# Designing a nanobody for a thioredoxin family protein

The target is a thioredoxin family protein from Flavobacteriaceae.

Target sequence: MTPKIIQTEEEYKEVIENNDSVLIYFGTQSCGVSESMEEKVYGLIEEKFPKIKFFYVNINFSPKITATYNAFSEPTVLVYFSGKEYVRKSRHFGLFELENAIERIYNIFY

Starting nanobody, numbered sequentially along its chain: QVQLVESGGGLVQVGGSLRLSCVVSGSVSGFYKMGWYRQAPGKRREMVADIGYRGSTNYAGSVKGRFTISRDNAKKTSYLQMNNVKPEDTGVYYCRLTNLSEYWGQGTQVTVSS

Predicted complex (target, then binder):
């Protein structure tokens, strides 16, 4: 599955409102092509949290979104349930740390 | 502060039906899962069914196809519809609410007469 890209604040709001649960990955296109954190997070969602929809925001191409959601640190991962932010990880975080944070809410929500 | 009050237990004949209710009193913030557990004399408490905040359900194998869990979030209530009951369904049924904490009701007795 290829992650969809969000470019505008209007799209961002629509994605969050129209899906029960959403992960938004903030990054840059040129970082780590293979074995990237983006690929690892995508794989985690696909394998363990399949009801979460995965979307991507390019920090350089969407500075207004980046500013509005305070996602300046690369990478930043935001996870929403019913339109509300429940998980925020940025800068240095492990995949295990992210998995545990998501799993706790996922298992209550679903 | 959060309390769970079960109702609807009692005596029911084999093959009959019974509906249990669990009302949540007090303030519960955020998402919560609701469930029903049961305990027969001399046995450990076992899961019967649970239902996530968005309505995903799970059932113990012994009750699949006979029991249905549901919830009404506006009324903060969970229901367990028990159909085609069997003697092995006899026990105390406990309501459970889970968020970052865990809450239990005091239980309601269900007795299936053969």
């Amino acid at each position: 599955m290829t992650p969809k890209i969000i470019q505008t604040e209007e799209e961002y709001k629509e994605v969050i409102e129209n899906n029960d649960s959403v992960l938004i990955y903030f990054g840059t296109q040129s970082c780590g092509v293979s074995e990237s954190m983006e690929e690892k997070v995508y794989g985690l969602i696909e394998e363990k949290f399949p009801k979460i929809k995965f979307f991507y925001v390019n920090i350089n191409f969407s500075p207004k979104i980046t500013a509005t959601y305070n996602a300046f640190s690369e990478p930043t991962v935001l996870v929403y349930f019913s339109g509300k932010e429940y998980v925020r990880k940025s800068r240095h975080f492990g995949l295990f740390e992210l998995e545990n944070a998501i799993e706790r809410i996922y298992n209550i929500f679903y | 502060q959060v309390q769970l009050v079960e109702s609807g237990g009692g005596l029911v004949q084999v093959g009959g039906s019974l509906r249990l209710s669990c009302v949540v009193s007090g303030s519960v913030s955020g998402f919560y899962k609701m469930g029903w557990y049961r305990q027969a004399p001399g046995k450990r408490r076992e899961m019967v069914a649970d239902i996530g905040y968005r309505g995903s359900t799970n059932y113990a194998g012994s009750v699949k196809g006979r029991f249905t869990i549901s919830r009404d979030n506006a009324k903060k209530t969970s229901y367990l519809q028990m159909n085609n009951v069997k003697p092995e369904d006899t026990g105390v049924y406990y309501c459970r609410l889970t968020n970052l904490s865990e809450y239990w009701g005091q239980g309601t007795q269900v007795t299936v007469s053969s």

All structures and binding effects here come from computation rather than measurement.

## Step 1: G30T/R54F

Binder G30, in CDR1, has no steady contact. R54, in CDR2, forms a salt bridge with target D20, packs against F109 and Y110, and hydrogen-bonds backbone to backbone with F109. True or false: G30T/R54F is predicted to favor binding over the starting sequence?

Result: False; it is predicted to disfavor binding. No reliable pose emerges, so the parent sequence stays. Losing the salt bridge may matter in this background, but the two changes cannot be separated.

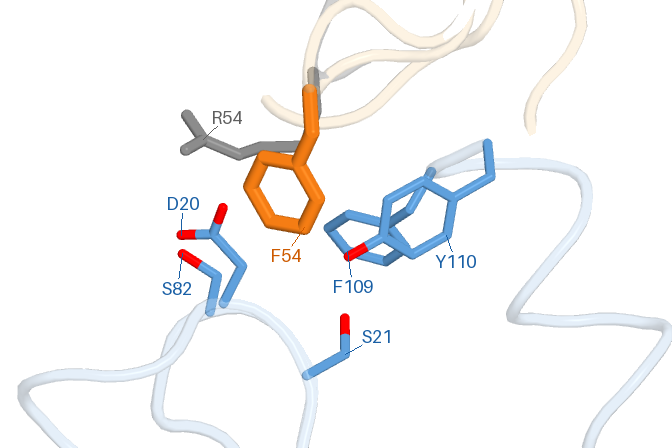
R54F near target D20, S82, F109 and Y110, with the old side chain gray, the new one orange and the target blue. Only one of the repeated predictions is pictured each time, with dashes for its possible hydrogen bonds; only those that persist from model to model count as bonds in the text.

## Step 2: F31H/G52V/L100Q

Binder F31 rests against target F81, S82, Y86 and F109. G52 grazes target residues 108–110, and L100, in CDR3, brushes target R104. Does F31H/G52V/L100Q leave predicted binding better or worse?

Result: Worse. The variant cannot be placed with confidence and is dropped. Polar histidine may suit the aromatic patch less well, or valine may crowd the target.

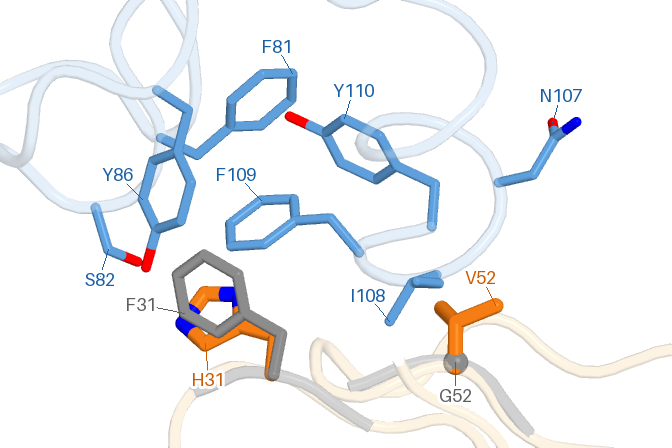
F31H and G52V overlaid on the parent's pose, near target F81, Y86 and F109.

## Step 3: R54E/N99I/L100D

Binder R54 pairs with target D20, while N99 and L100 lightly touch target I108 and R104, respectively. Is R54E/N99I/L100D a predicted upgrade?

Result: No, more of a sidegrade, and the parent remains. E54 keeps the packing and backbone bond but puts negative charge beside target D20. D100 gains a salt bridge to target R104, I99 still only grazes I108, and binder K33 now packs against I108. The gains may offset the repulsion.

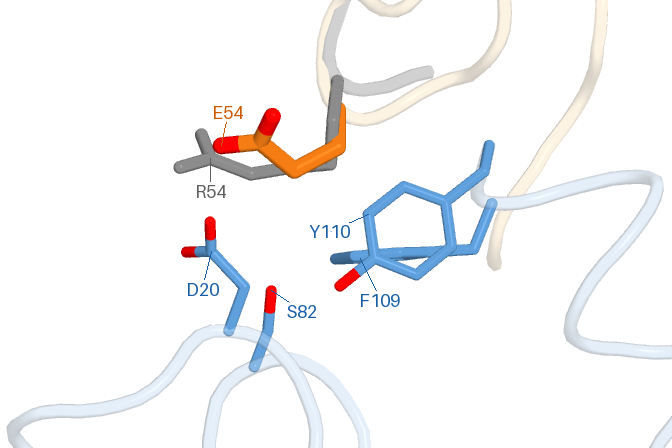
R54E beside target D20, F109 and Y110.

## Step 4: F31K/K33I

Binder F31 lies on the target's aromatic patch, and K33 hydrogen-bonds to the backbone of target N107. How does F31K/K33I rate in the prediction: helps, hurts or neutral?

Result: Hurts. The pose becomes uncertain, and the pair is discarded. Lysine brings charge to a largely nonpolar surface and isoleucine has no side-chain hydrogen-bond donor; either could be responsible.

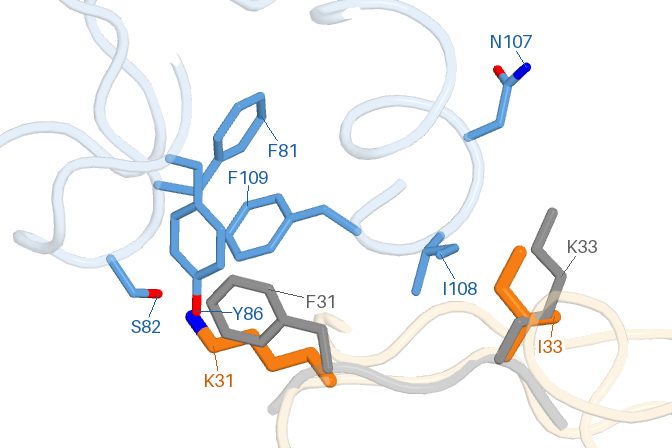
F31K and K33I overlaid on the parent's pose, near target Y86, N107 and F109.

## Step 5: S56Y/L100A

Binder S56, in CDR2, hydrogen-bonds to target K51 and the backbone of Y110, and also packs against Y110. Binder L100 skims target R104. True or false: S56Y/L100A should favor binding in the model?

Result: True, and this becomes the parent sequence. Y56 trades the hydrogen bonds for packing against target K51 and Y110, while A100 has no steady contact. Binder F31 and Y53 lose their packing on target S82 and F109, respectively. The ring's broader surface plausibly outweighs these losses, though its effect is not isolated.

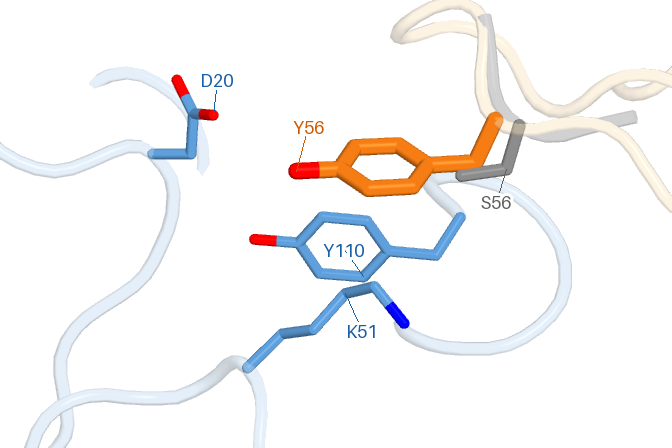
S56Y with target D20, K51 and Y110.

## Step 6: K33G/Y56Q/T98S

Binder K33 bonds to target N107, Y56 lies against target K51 and Y110, and T98 just reaches target I108. Is modelled binding better or worse with K33G/Y56Q/T98S?

Result: Worse. No dependable pose is found, and the parent stands. Removing a hydrogen-bond donor and an aromatic ring together probably leaves too little grip.

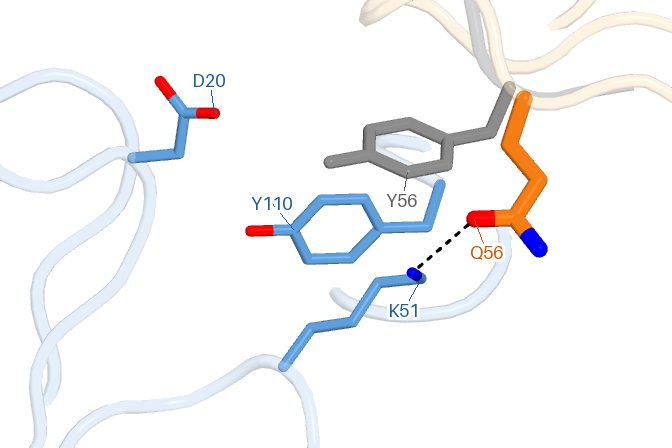
Y56Q near target D20, K51 and Y110.

## Step 7: S29D/G52S/A100L

Binder S29 and A100 make no lasting contact, and G52 sits lightly against target I108, F109 and Y110. Would S29D/G52S/A100L be an upgrade for predicted binding?

Result: Yes, an upgrade, and all three carry forward. S52 hydrogen-bonds to the backbone of target F109 and Y110 and packs against Y110. L100 packs against target R104, while D29 makes no steady contact. Binder F31 and Y53 recover their lost packing, although Y53 gives up a backbone bond to target F109. Serine likely suits this spot by supplying a hydroxyl with little bulk.

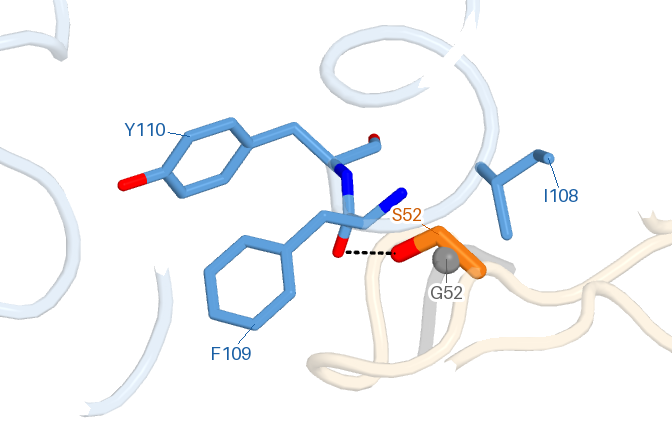
G52S beside target I108, F109 and Y110.

## Step 8: F31H/S52D/L100Q

Binder F31 covers the aromatic patch, S52 bonds to the target's backbone, and L100 leans on target R104. Is F31H/S52D/L100Q expected to help, hurt or be neutral?

Result: It hurts badly, leaving no trustworthy pose, and is rejected. Aspartate cannot normally donate a hydrogen bond as serine does, and the other changes make two hydrophobic contacts more polar. All three may contribute.

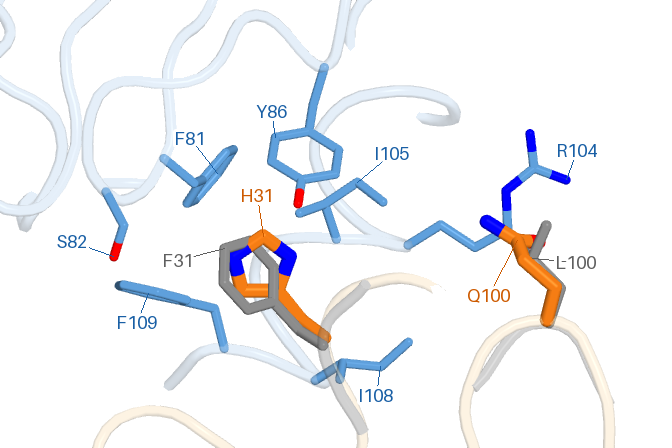
F31H and L100Q overlaid on the parent's pose, near target Y86, R104 and F109.

## Step 9: Y53R/R54L

Binder Y53 packs against target F109 and shares a backbone hydrogen bond with I108. Binder R54 contacts target D20, F109 and Y110. True or false: Y53R/R54L would favor predicted binding?

Result: False; it would strongly disfavor it, so the parent is kept. The complex has no convincing pose. Losing both the ring and the salt bridge may unsettle CDR2.

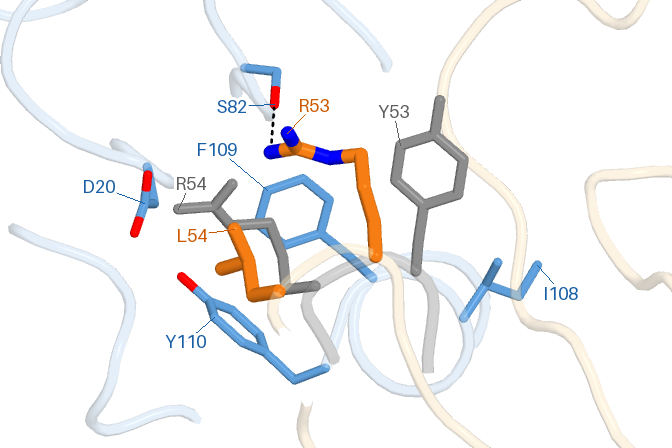
Y53R and R54L near target D20, I108, F109 and Y110.

## Step 10: S52G/R54Y/Y56D

Binder S52 bonds to the target's backbone, R54 pairs with target D20, and Y56 packs against target K51 and Y110. Does S52G/R54Y/Y56D make computed binding better or worse?

Result: Far worse, with no settled pose, and the changes are dropped. The hydroxyl at 52 and ring at 56 both arrived with earlier gains, so their removal could explain this without implicating Y54.

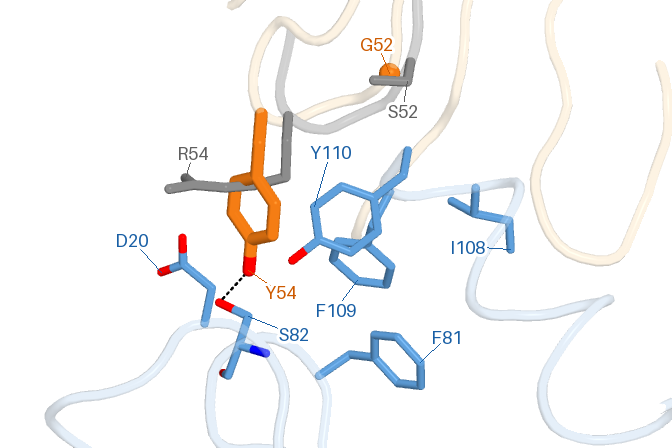
S52G and R54Y near target D20, F109 and Y110.

## Step 11: Y32W/R54H

Binder Y32, in CDR1, only brushes target I108, while R54 spans target D20, F109 and Y110. Is Y32W/R54H an upgrade in the model?

Result: No, a steep downgrade, and it is not kept. The binder cannot be confidently positioned. Tryptophan may be too bulky, and mostly neutral histidine may replace neither arginine's charge nor its packing.

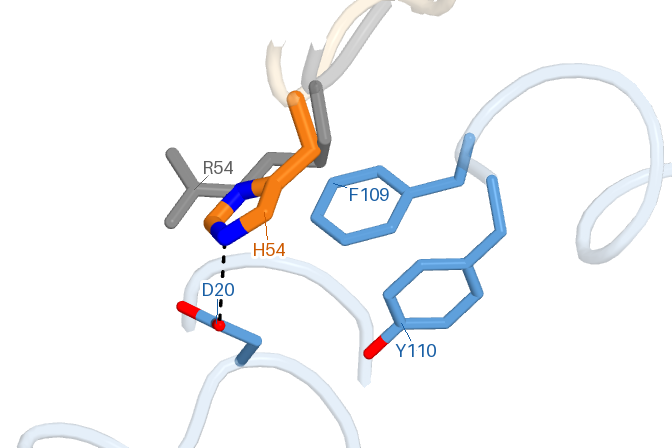
R54H with target D20, F109 and Y110.

## Step 12: G30T/R54F/T98L

Binder G30 now grazes target Y86, R54 holds its salt bridge to target D20, and T98 grazes target I108. What is the predicted rating for G30T/R54F/T98L: helps, hurts or neutral?

Result: Helps, giving a new parent. F54 packs against target D20, S82, F109 and Y110 and keeps the backbone bond to F109. T30 has no steady contact, and L98 only skims I108. Binder S52 gains packing on target F109 but loses its bond to Y110, binder L100 adds a backbone hydrogen bond to target R104, and binder F31 leaves target F81.

The salt bridge is evidently dispensable here. Since G30T/R54F fared worse in step 1, its value seems to depend on L98 or the changes adopted in between.

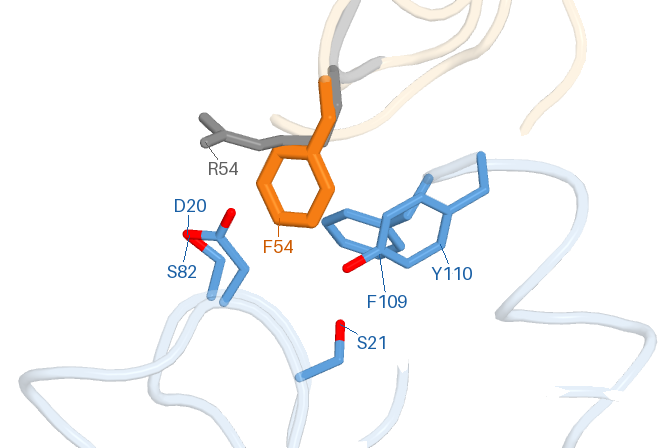
R54F among target D20, S82, F109 and Y110.

## Step 13: Y32G/Y56N/N99Y

Binder Y32 and N99 each touch target I108 lightly, and Y56 rests on target K51 and Y110. True or false: Y32G/Y56N/N99Y is expected to favor binding?

Result: False; it is expected to disfavor binding, and the parent stays. N56 bonds to the backbone of target Y110 but loses the ring's packing. Y99 packs against and hydrogen-bonds to target Y86, binder Y53 does likewise with target S82, and G32 still grazes I108. Binder F31 loses target Y86 and F109, and binder S52 loses its packing on F109. The lost packing apparently outweighs the new contacts.

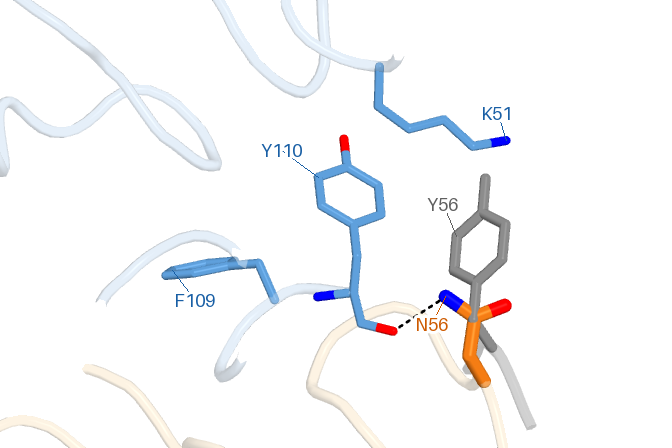
Y56N near target K51, F109 and Y110.

## Step 14: K33L/Y56N

Binder K33 bonds to the backbone of target N107 and packs against I108. Binder Y56 covers target K51 and Y110. Is predicted binding better or worse after K33L/Y56N?

Result: Much worse; no credible pose remains, and the pair is discarded. Leucine might preserve packing but cannot supply lysine's hydrogen bond, which may compound the loss of the ring.

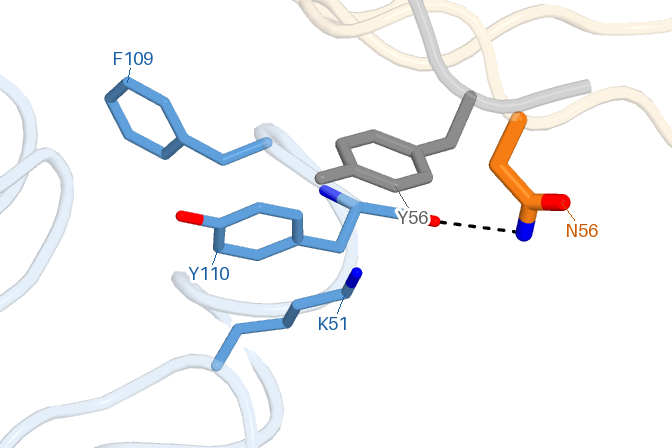
Y56N with target K51, F109 and Y110.

## Step 15: Y56N/N99Y

Binder Y56 packs against target K51 and Y110, and N99 has only a glancing contact with target I108. Does Y56N/N99Y count as a predicted upgrade?

Result: No, a large downgrade with no reliable pose, so the parent holds. Step 13 differs only by including Y32G and does retain a pose. Perhaps tyrosine at 99 needs the room that glycine at 32 provides.

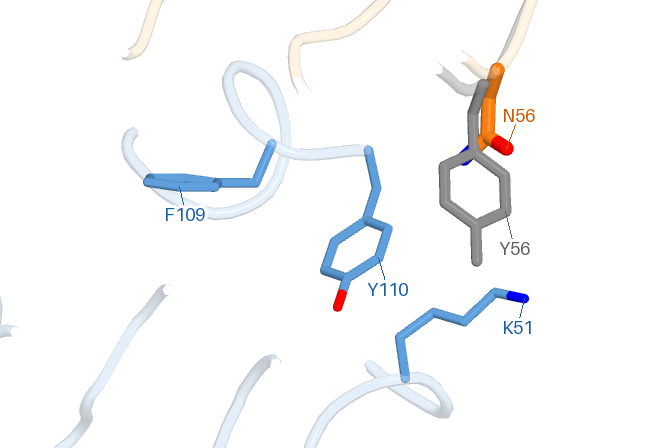
Y56N beside target K51, F109 and Y110.

## Step 16: F31I/F54R/N99S

Binder F31 now packs against target Y86, I108 and F109. Binder F54 contacts target D20, S82, F109 and Y110, and N99 brushes target I108. In the model, does F31I/F54R/N99S help, hurt or make no difference?

Result: It hurts greatly and is set aside. Although arginine served at 54 earlier, no confident placement emerges. Giving up two aromatic rings at once may cost too much packing.

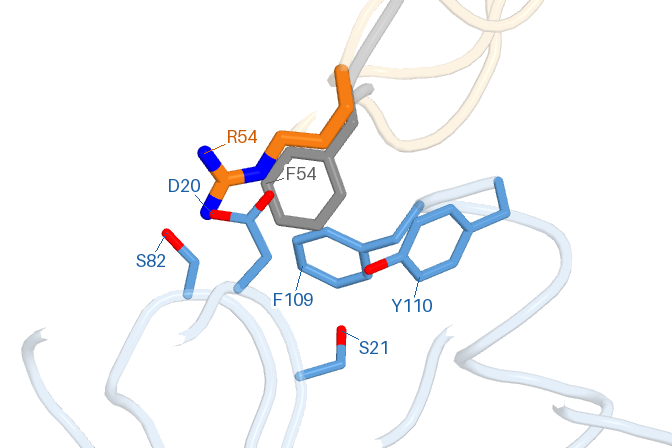
F54R overlaid on the parent's pose, near target D20, S82, F109 and Y110.

## Step 17: F31V/Y53I

Binder F31 and Y53 both press on target F109, with F31 also meeting Y86 and I108. True or false: F31V/Y53I would favor modelled binding?

Result: False; it would sharply disfavor it. The pose is unresolved and the parent unchanged. Both replacements are hydrophobic, so the shape and reach of at least one ring probably matter.

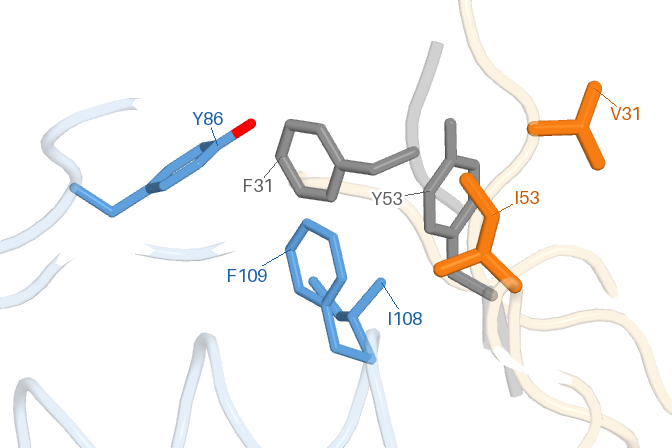
F31V and Y53I overlaid on the parent's pose, near target Y86, I108 and F109.

## Step 18: Y32G/N99Y

Binder Y32 and N99 both sit at the fringe of target I108. Does Y32G/N99Y leave expected binding better or worse?

Result: Better, and it becomes the parent. Y99 hydrogen-bonds to target Y86 and packs against Y86 and I108, while G32 still only grazes I108. Binder F31 loses target Y86 and F109, so Y99 seems to take over part of its role. Binder Y53 adds packing on target S82, and Y56 adds a hydrogen bond to target K51. Only position 56 differs from step 13, showing that the prediction prefers tyrosine to asparagine there.

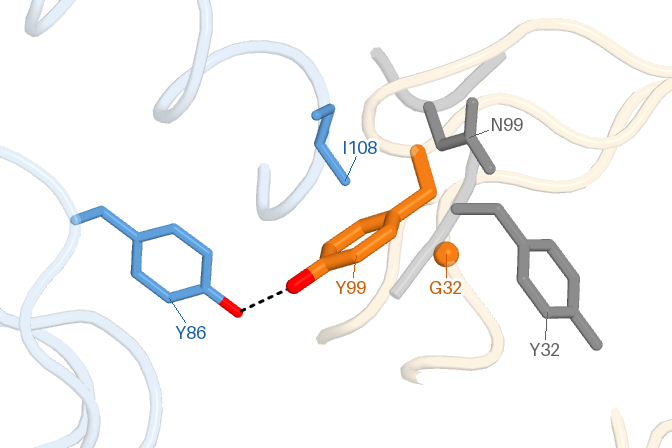
Y32G and N99Y beside target Y86 and I108.

## Step 19: Y56N/S101D

Binder Y56 hydrogen-bonds to target K51 and packs against K51 and Y110. Binder S101, in CDR3, has no steady contact. Is Y56N/S101D predicted to be an upgrade?

Result: No, a downgrade, and the parent is retained. N56 makes only a hydrogen bond to the backbone of target Y110, and D101 finds no lasting partner. Binder D29 gains a salt bridge to target K84 and binder L98 packs against target I108, but these apparently do not make up for the missing ring.

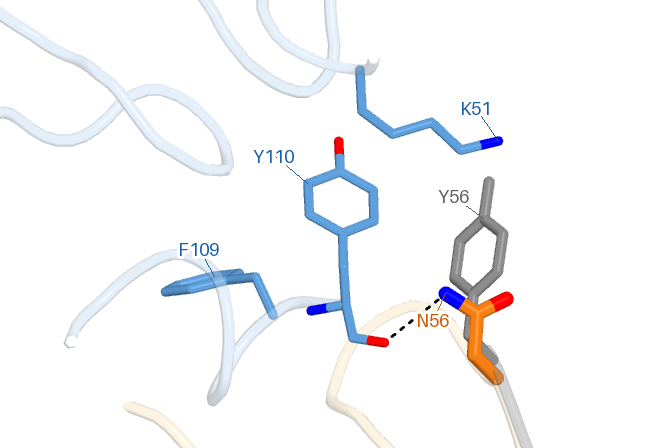
Y56N alongside target K51, F109 and Y110.

## The best design and what the target wants

The best design comes from step 18 and carries S29D/G30T/Y32G/G52S/R54F/S56Y/T98L/N99Y. It is predicted to bind far better than the start, with moderate confidence in its interface.

Final sequence: QVQLVESGGGLVQVGGSLRLSCVVSGSVDTFGKMGWYRQAPGKRREMVADISYFGYTNYAGSVKGRFTISRDNAKKTSYLQMNNVKPEDTGVYYCRLLYLSEYWGQGTQVTVSS

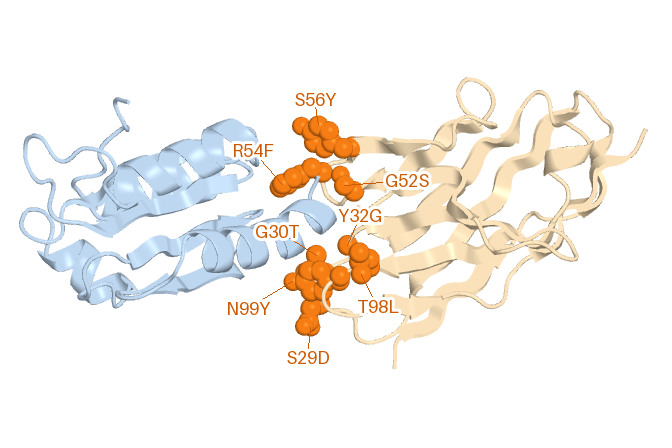
The whole final complex, with the target pale blue, the binder pale orange and side chains that differ from the start as orange spheres.

The predictions favor aromatic packing around target I108, F109 and Y110, secured by hydrogen bonds to the target's backbone. CDR2 carries most of this: a small hydroxyl-bearing serine at 52, tyrosine at 53 against target S82 and F109, and phenylalanine at 54 in this background. Tyrosine at 56, against target K51 and Y110, has the most direct support.

Elsewhere, they favor lysine at binder 33 to reach the backbone of target N107, and tyrosine at 99 against target Y86 and I108, paired with glycine at 32. Binder L100 adds a backbone bond to target R104.

The predictions discourage trading the ring at 56 for a smaller polar side chain, and a new salt bridge does not guarantee a gain. Replacing binder K33, Y53 or F31 always accompanies a poorer prediction, although none is changed alone and F31's contacts have faded in the final design.